# Holding a polar surface: an antibody against an XRE family regulator

How do you grip a patch of protein made largely of charged side chains and exposed backbone? Water already serves those groups well, so a binder has to replace what it displaces with well-placed partners, while finding what nonpolar surface it can to lean on.

We meet this problem on an XRE family transcriptional regulator from Macrococcus. Our binder is an antibody Fv.

Target sequence: MTDKDIVQAIKWHRENKEIKSQDVAEMLGHIPSKYSKIERGEQVITGLELVKIAEYFGMTVEELVRVPSRKR

Starting design: VH: QVQLQESGPGLVKPSETLSLTCTVSGSSLSDLNIHWVRQPPGKGLEGLGVIFEKGRTKYNSALMSRVTISKDNSKSQVSLKMSSLTAADTAVYYCARSRHPRGMDVWGQGTTVTVSS VL: DIQMTQSPSSLSASLGDRVTISCSASQGISKHLNWYQQKPDGTVKLLIYYASKLQSGVPSRFSGSGSGTDYTLTISSLQPEDIATYYCQQGANYPYTFGGGTKLEIK

In silico complex, binder last:
């Protein structure tokens, strides 16, 4: 499992739940561009950010880092 | 300032299609997620479905074959259609706005629908 | 679907009492638990979201707590206007299911 796999899964779940990237950025205390870079794999996601995103989406970290093989 | 109001027929016959409208004021419909929720007499609240800002819908799996939610952003209206009505569909029908991570923080007043021959 | 079990189904209490209503989810919902009040006239409003956050305009005698699968709504001192039916709802995974409701009456 790579950093890119993790952020790709985050983006998949965010879109599936209809959560705006700007709202995730606000929750993390980031400007929108910083969160966009994290989701594209252009900045490293921290362990704390991963936990906060999981809680914000209503998921465990284990669930968050796994992409279902089917459509959203 | 966001306000929601349900409208539609109060009495409909079995096997017919219910058509309800939720009229939204105080915000653009393109900025809102709108749910339909019903409550049969003496029973609890049951979510029917949601239409998201971008137009994607999700439905209660028990009802999804009979329920369609759509919207017209220019009229600020969200529609509920429910086919193959039975007496079990008699309920008060509400529309409600939500936004993540909050629940349904604005509700309409509800409209009563009776399904009877 | 996540099942929400709410208890008690009805409750009778005296003015000034501390009232507690419970809600249990069939799986963890990471505090995505909302509480609603439905007045006798059918009016519904949000009281608590994200387990413990008080919605604007809601009296501070209402509070929520819990995590994982088990959540609680508390009214610290029951008032006459609190006659209502209370519903929990999970907001973690669609469909966002409701509990069965708790009808609260004043003795």
């Amino acid at each position: 499992m790579t950093d890119k796999d993790i952020v790709q899964a985050i983006k998949w779940h965010r879109e599936n739940k209809e959560i705006k990237s700007q709202d995730v950025a606000e929750m993390l205390g980031h400007i929108p561009s910083k969160y966009s870079k994290i989701e594209r794999g252009e900045q490293v996601i921290t362990g704390l950010e991963l936990v906060k995103i999981a809680e914000y989406f209503g998921m465990t970290v284990e669930e968050l880092v796994r992409v279902p093989s089917r459509k959203r | 300032q966001v306000q929601l109001q349900e409208s539609g027929p109060g009495l409909v016959k079995p096997s017919e299609t219910l058509s309800l409208t939720c009229t939204v004021s105080g915000s653009s419909l393109s900025d809102l997620n709108i749910h339909w929720v019903r409550q049969p007499p003496g029973k609890g609240l049951e979510g029917l479905g949601v239409i998201f800002e971008k137009g994607r819908t999700k439905y209660n799996s028990a009802l999804m074959s009979r329920v369609t939610i759509s919207k017209d952003n220019s009229k600020s209206q969200v529609s509920l259609k429910m086919s193959s009505l039975t007496a079990a569909d008699t309920a008060v029908y509400y529309c409600a706005r939500s936004r993540h991570p909050r629940g349904m923080d604005v509700w309409g007043q509800g409209t009563t629908v009776t399904v009877s021959s | 679907d996540i099942q929400m079990t709410q208890s008690p189904s009805s409750l009778s209490a005296s003015l000034g009492d501390r009232v507690t209503i419970s809600c249990s989810a069939s799986q963890g919902i990471s505090k995505h638990l909302n509480w609603y009040q439905q007045k006798p006239d059918g009016t519904v409003k949000l009281l608590i979201y994200y387990a413990s956050k008080l919605q604007s305009g809601v009296p501070s005698r209402f509070s929520g707590s819990g995590s994982g699968t088990d959540y609680t709504l508390t009214i610290s001192s029951l008032q006459p206007e609190d006659i209502a039916t209370y519903y929990c709802q999970q907001g973690a995974n669609y469909p966002y299911t409701f509990g069965g409701g708790t009808k609260l009456e004043i003795k």

Every structure and outcome here is a model's prediction, and none is a laboratory measurement. H: and L: mark the antibody's heavy and light chains, and residues without a prefix belong to the target. Numbering runs sequentially along each chain.

The site has two stretches, E15 to K20 and E55 to T60, each passing from a helix into a loop. Each round makes one substitution in the current lead, the best design so far.

## The light chain's aromatic residues

We begin in CDR-L2. Assuming the binder acquires L:Y50F, the complex is predicted to be more stable. The tyrosine only grazes E55, whereas phenylalanine rests against it. Removing the hydroxyl may let the ring settle closer. This variant becomes the current lead.

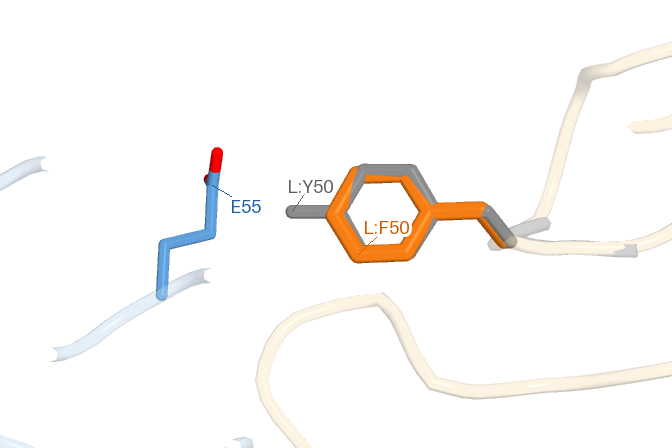
L:Y50F beside E55, with the old side chain gray, the new one orange and target residues blue. Here and below, any dashes link polar atoms that lie close in one sampled model; the discussion ignores those that don't recur across predictions.

If L:Y96W is introduced into CDR-L3, predicted binding weakens sharply. The tyrosine has no lasting contact with the target, yet with tryptophan the model finds no reliable binding arrangement. The contacts don't explain this, though the larger ring might crowd neighboring loops.

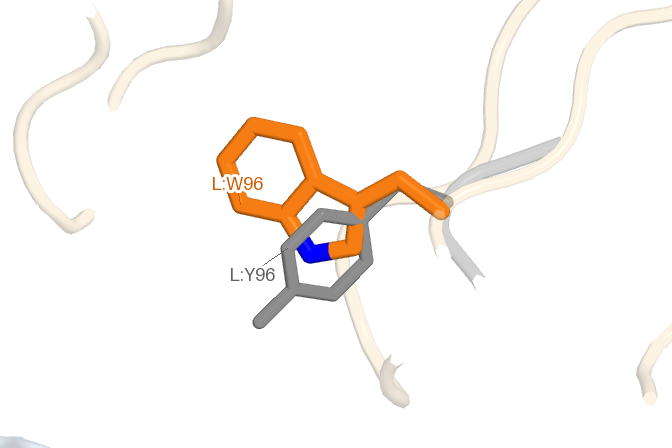
L:Y96W, with no target residue near enough to draw.

## The heavy chain's loops

Upon H:E53Q in CDR-H2, the modelled complex forms far less readily. The glutamate makes a salt bridge with K20, and the variant cannot be placed with confidence. Glutamine keeps the shape but drops the charge, so the charge probably matters.

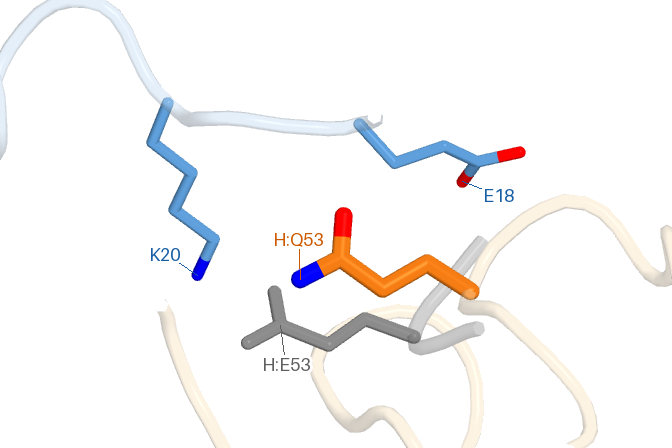
H:E53Q with E18 and K20.

In the same loop, H:R56S seems to hurt predicted binding badly. Arginine hydrogen-bonds to N16, including its backbone, and both lies against E18 and pairs with its charge. Serine, short and neutral, presumably cannot do that work, and the docking becomes uncertain.

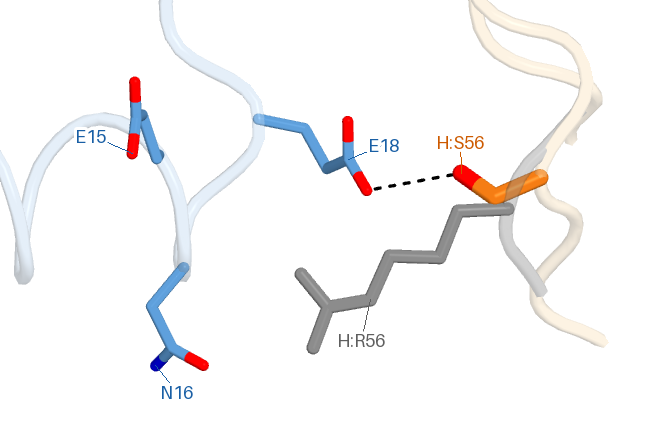
H:R56S with E15, N16 and E18.

Computationally, the binder carrying H:H100L in CDR-H3 binds much less favorably than the current lead. Histidine nestles against I19 and Y56 and hydrogen-bonds to the Y56 backbone. Leucine yields no dependable structure for the complex, plausibly because it offers bulk without a flat, polar ring.

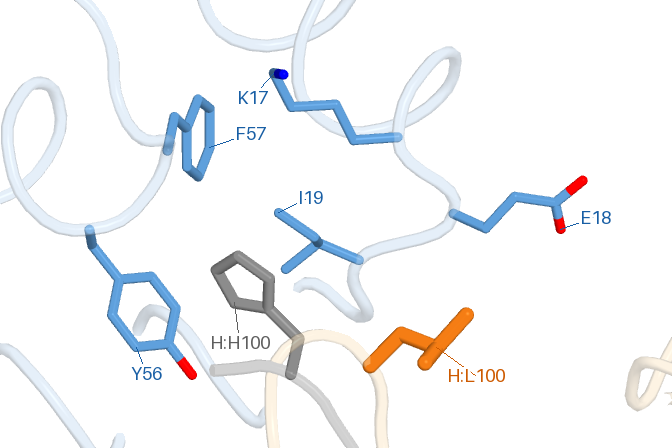
H:H100L with K17, E18, I19, Y56 and F57.

Back in CDR-H2, with H:F52E we expect a far less stable complex. Phenylalanine lies against E18, while the glutamate variant has no clear placement. We have removed a broad packing surface and put an acid beside an acid, and either could be costly.

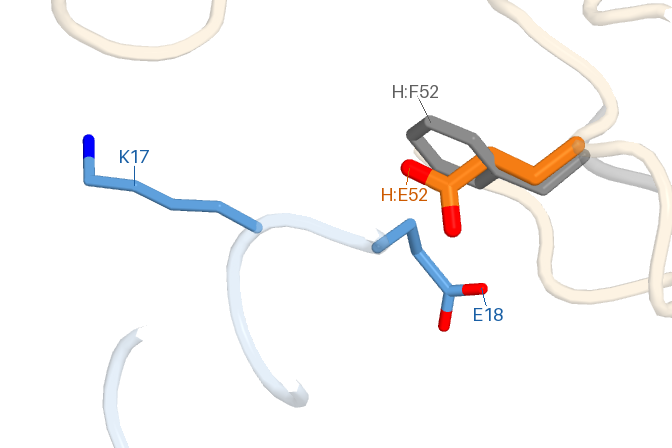
H:F52E, laid onto the earlier design's pose, with K17 and E18.

## The target's backbone and the region around K17

If we introduce L:H32F into CDR-L1, modelled binding weakens greatly. This histidine hydrogen-bonds to the backbone of E55, Y56 and G58, where a helix ends, and touches Y56 and G58. With phenylalanine, the model is unsure how the partners meet. A ring without hydrogen-bonding atoms would leave that backbone unsatisfied.

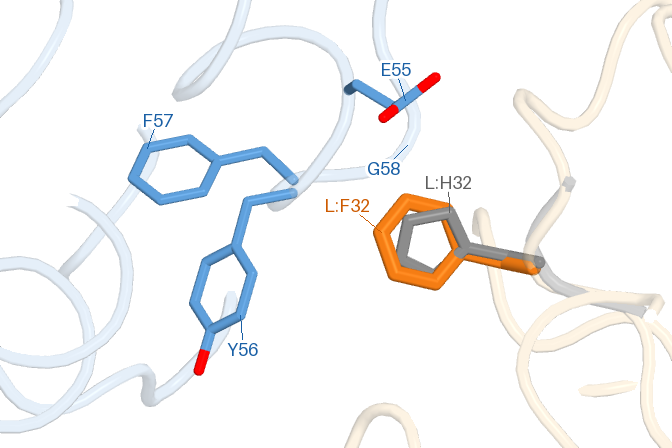
L:H32F, laid onto the earlier design's pose, with E55, Y56, F57 and G58.

Upon L:H32Q, the predicted complex also forms much less readily. Glutamine keeps the Y56 backbone bond and the G58 packing but gives up the histidine's other contacts, and H:R56 loses a hydrogen bond to N16. Apparently the position needs a particular geometry as well as polarity.

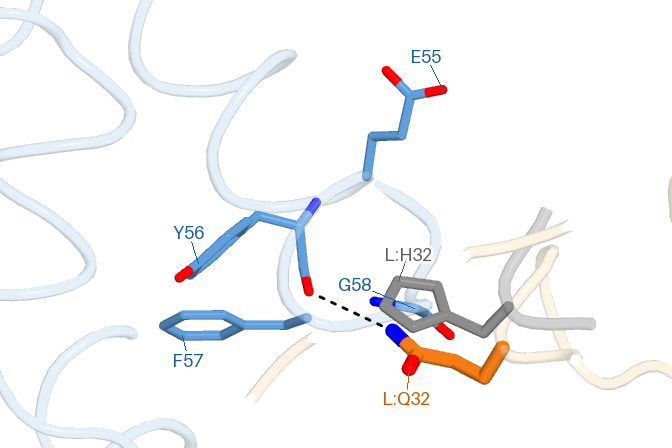
L:H32Q with E55, Y56, F57 and G58.

The H:F52L substitution appears very damaging in the model. In place of the ring against E18, we get an unresolved binding mode. Leucine adds no charge, so repulsion cannot account for both results here. The common factor seems to be loss of the aromatic face.

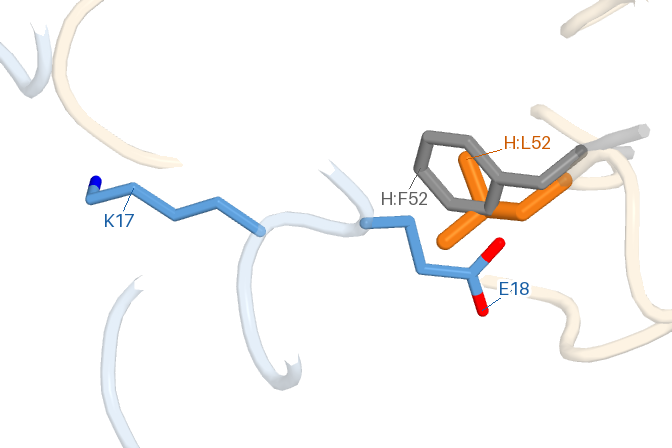
H:F52L with K17 and E18.

By computation, L:N93Q in CDR-L3 compares very poorly with the current lead. Asparagine hydrogen-bonds to K17, while glutamine holds no persistent contact. The extra methylene may carry the amide out of position.

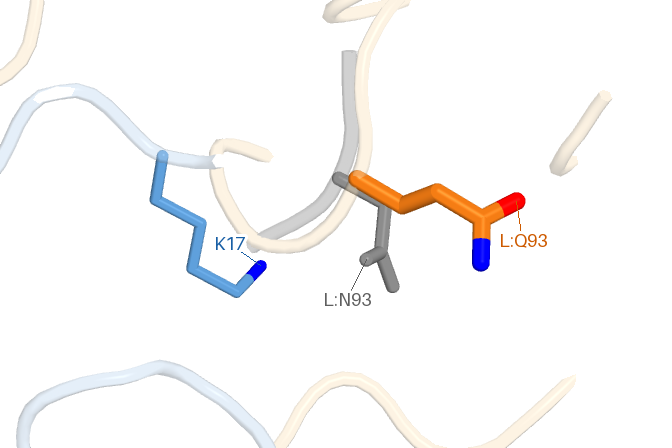
L:N93Q with K17.

Give the binder L:N93L instead, and the predicted complex is far less stable. Leucine has roughly asparagine's size but cannot make its bond to K17, and no trustworthy placement emerges. Both results suggest that a compact polar residue suits this spot.

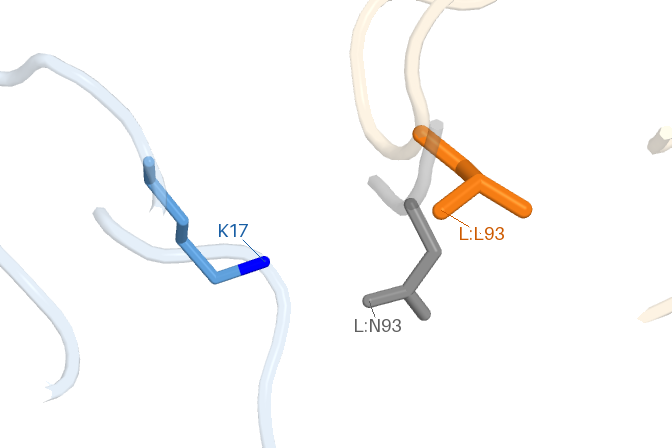
L:N93L with K17.

If H:K58L enters CDR-H2, binding is expected to fall steeply. Lysine hydrogen-bonds to the N16 backbone, and leucine makes no regular contact. L:H32 gains packing against F57, but L:N93 lets go of K17. The lysine's reach and polar tip probably help hold this side in register.

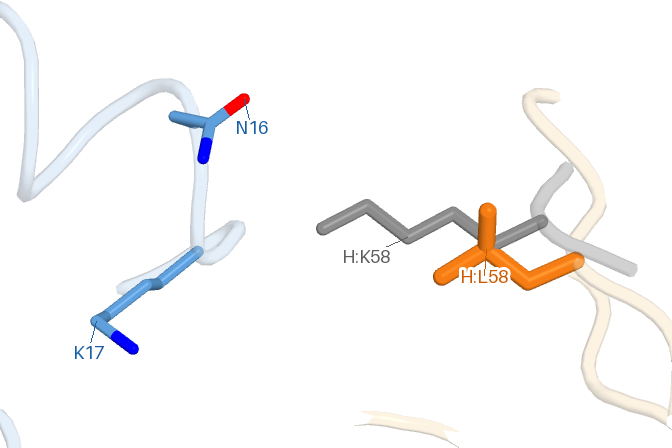
H:K58L with N16 and K17.

## Around K20 and Y56

Upon H:E53Y, the computed complex forms far less readily. Tyrosine exchanges the K20 salt bridge for packing against E18 and K20, and the binder shifts. H:D31 now pairs with K20, and the H:H100 backbone bonds to Y56. However, H:R56 and H:K58 lose hydrogen bonds to N16, and L:A92 loses its bond to K17. The gains apparently do not repay that disruption.

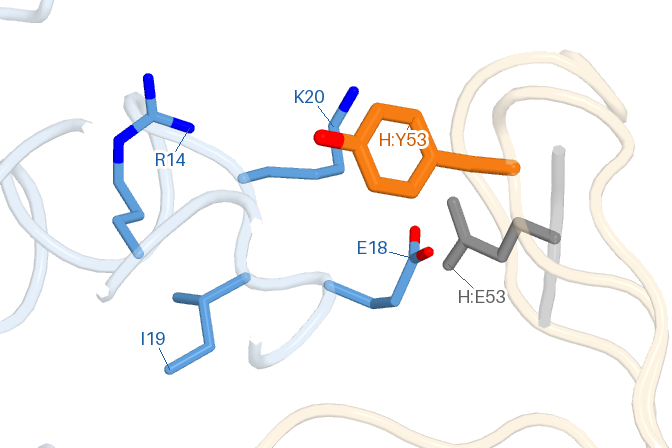
H:E53Y with R14, E18, I19 and K20.

Reversing the charge with H:E53R seems to do great harm to predicted binding. Arginine forms a salt bridge with E18 and lies along K20. Meanwhile H:K58 releases the N16 backbone, L:A92 releases K17, and L:H32 loses its packing on Y56. Every replacement tried here removes the acid facing K20, which is the simplest shared explanation.

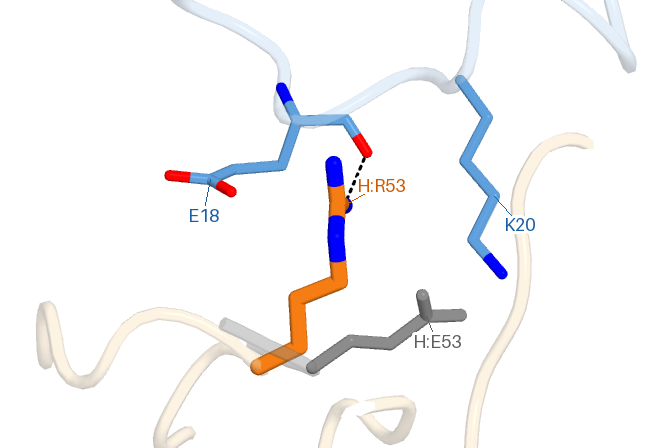
H:E53R with E18 and K20.

Computationally, the binder with H:P101G in CDR-H3 binds much worse than the current lead. Proline presses against Y56, which glycine hardly reaches. H:R99 gains salt bridges with D23 and E26, and H:E53 adds packing against K20. Yet H:R56 and H:K58 lose bonds to N16, as does L:H32 to the G58 backbone. Proline likely supplies loop stiffness as well as surface.

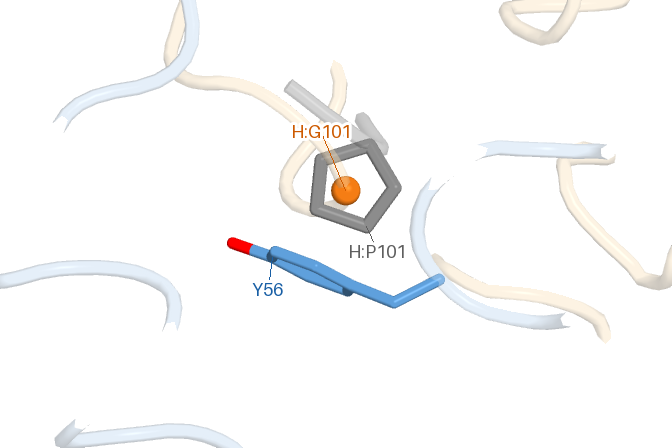
H:P101G with Y56.

Assuming L:H32V, we predict a much less stable complex. Of the histidine's contacts, valine retains only the packing against G58. Elsewhere, H:E53 leans on K20, H:R99 pairs with D23, and the H:H100 backbone bonds to Y56. Like phenylalanine and glutamine, valine cannot reproduce histidine's bonding to the helix end, and that is probably the decisive loss.

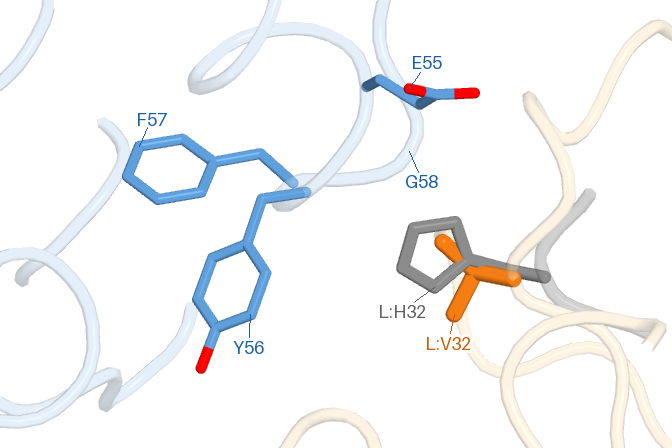
L:H32V with E55, Y56, F57 and G58.

## The light chain near G58

If L:S30I is introduced into CDR-L1, predicted binding improves. Serine touches only G58, whereas isoleucine spreads across E55, G58, M59 and T60. The broader nonpolar contact seems to outweigh the loss of L:H32's packing on Y56 and L:N93's bond to K17. That bond is evidently dispensable here, so its loss may not fully explain the earlier L:N93 results. This variant becomes the current lead.

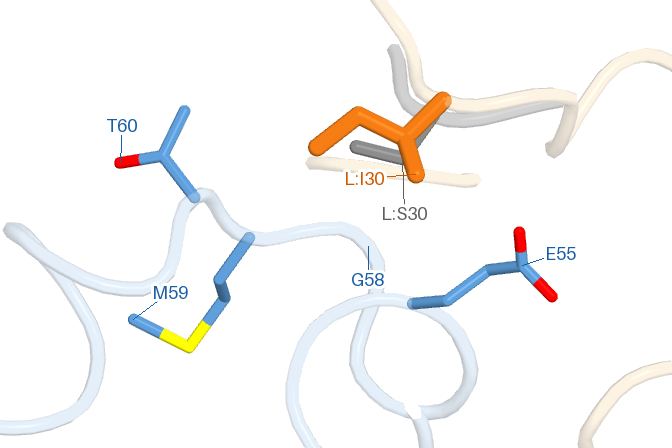
L:S30I with E55, G58, M59 and T60.

Upon L:A92D in CDR-L3, the modelled complex forms far less readily. Alanine bonds to K17 through its own backbone, and the aspartate variant has no convincing placement. Aspartate could in principle keep that bond, so the contacts leave the cause open. There may be little room for a larger, charged side chain.

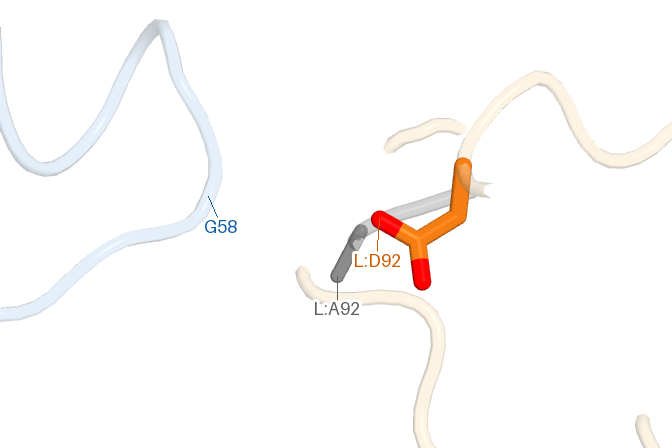
L:A92D with G58.

## What this target asks of a binder

The best design overall carries L:Y50F and L:S30I. Its interface is predicted with confidence, ranks above the starting one, and also shows a salt bridge between L:K31 and E55.

Final design: VH: QVQLQESGPGLVKPSETLSLTCTVSGSSLSDLNIHWVRQPPGKGLEGLGVIFEKGRTKYNSALMSRVTISKDNSKSQVSLKMSSLTAADTAVYYCARSRHPRGMDVWGQGTTVTVSS VL: DIQMTQSPSSLSASLGDRVTISCSASQGIIKHLNWYQQKPDGTVKLLIYFASKLQSGVPSRFSGSGSGTDYTLTISSLQPEDIATYYCQQGANYPYTFGGGTKLEIK

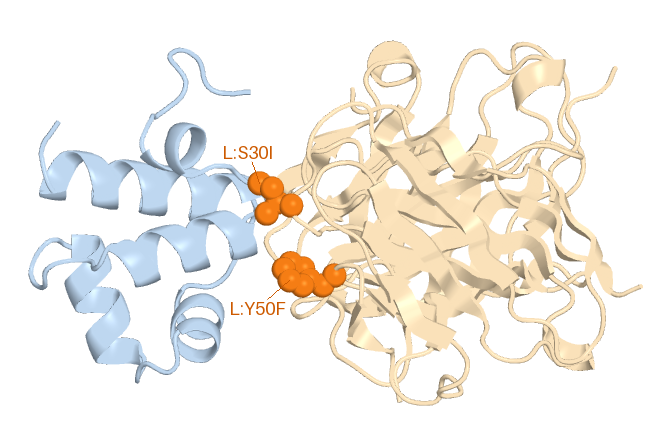
The whole final complex, with the target pale blue, the binder pale orange and side chains that differ from the start as orange spheres.

Along N16 to K20, the predictions favor matched charges and long polar side chains: glutamate at H:53 for K20, arginine at H:56 for N16 and E18, and lysine at H:58 for the N16 backbone. They also favor an aromatic ring at H:52 against E18.

Around Y56, they favor histidines at H:100 and L:32, which both pack and hydrogen-bond to the target's backbone, with proline at H:101. In CDR-L3, they prefer a small residue at L:92, asparagine at L:93, and tyrosine over tryptophan at L:96.

The predicted gains come from nonpolar side chains where contact was light: phenylalanine at L:50 against E55, and isoleucine at L:30 over E55 and G58 to T60. The predictions argue against trading backbone-binding polar groups for hydrophobic ones, removing the charges that face E18 and K20, or accepting a new salt bridge at the cost of established hydrogen bonds.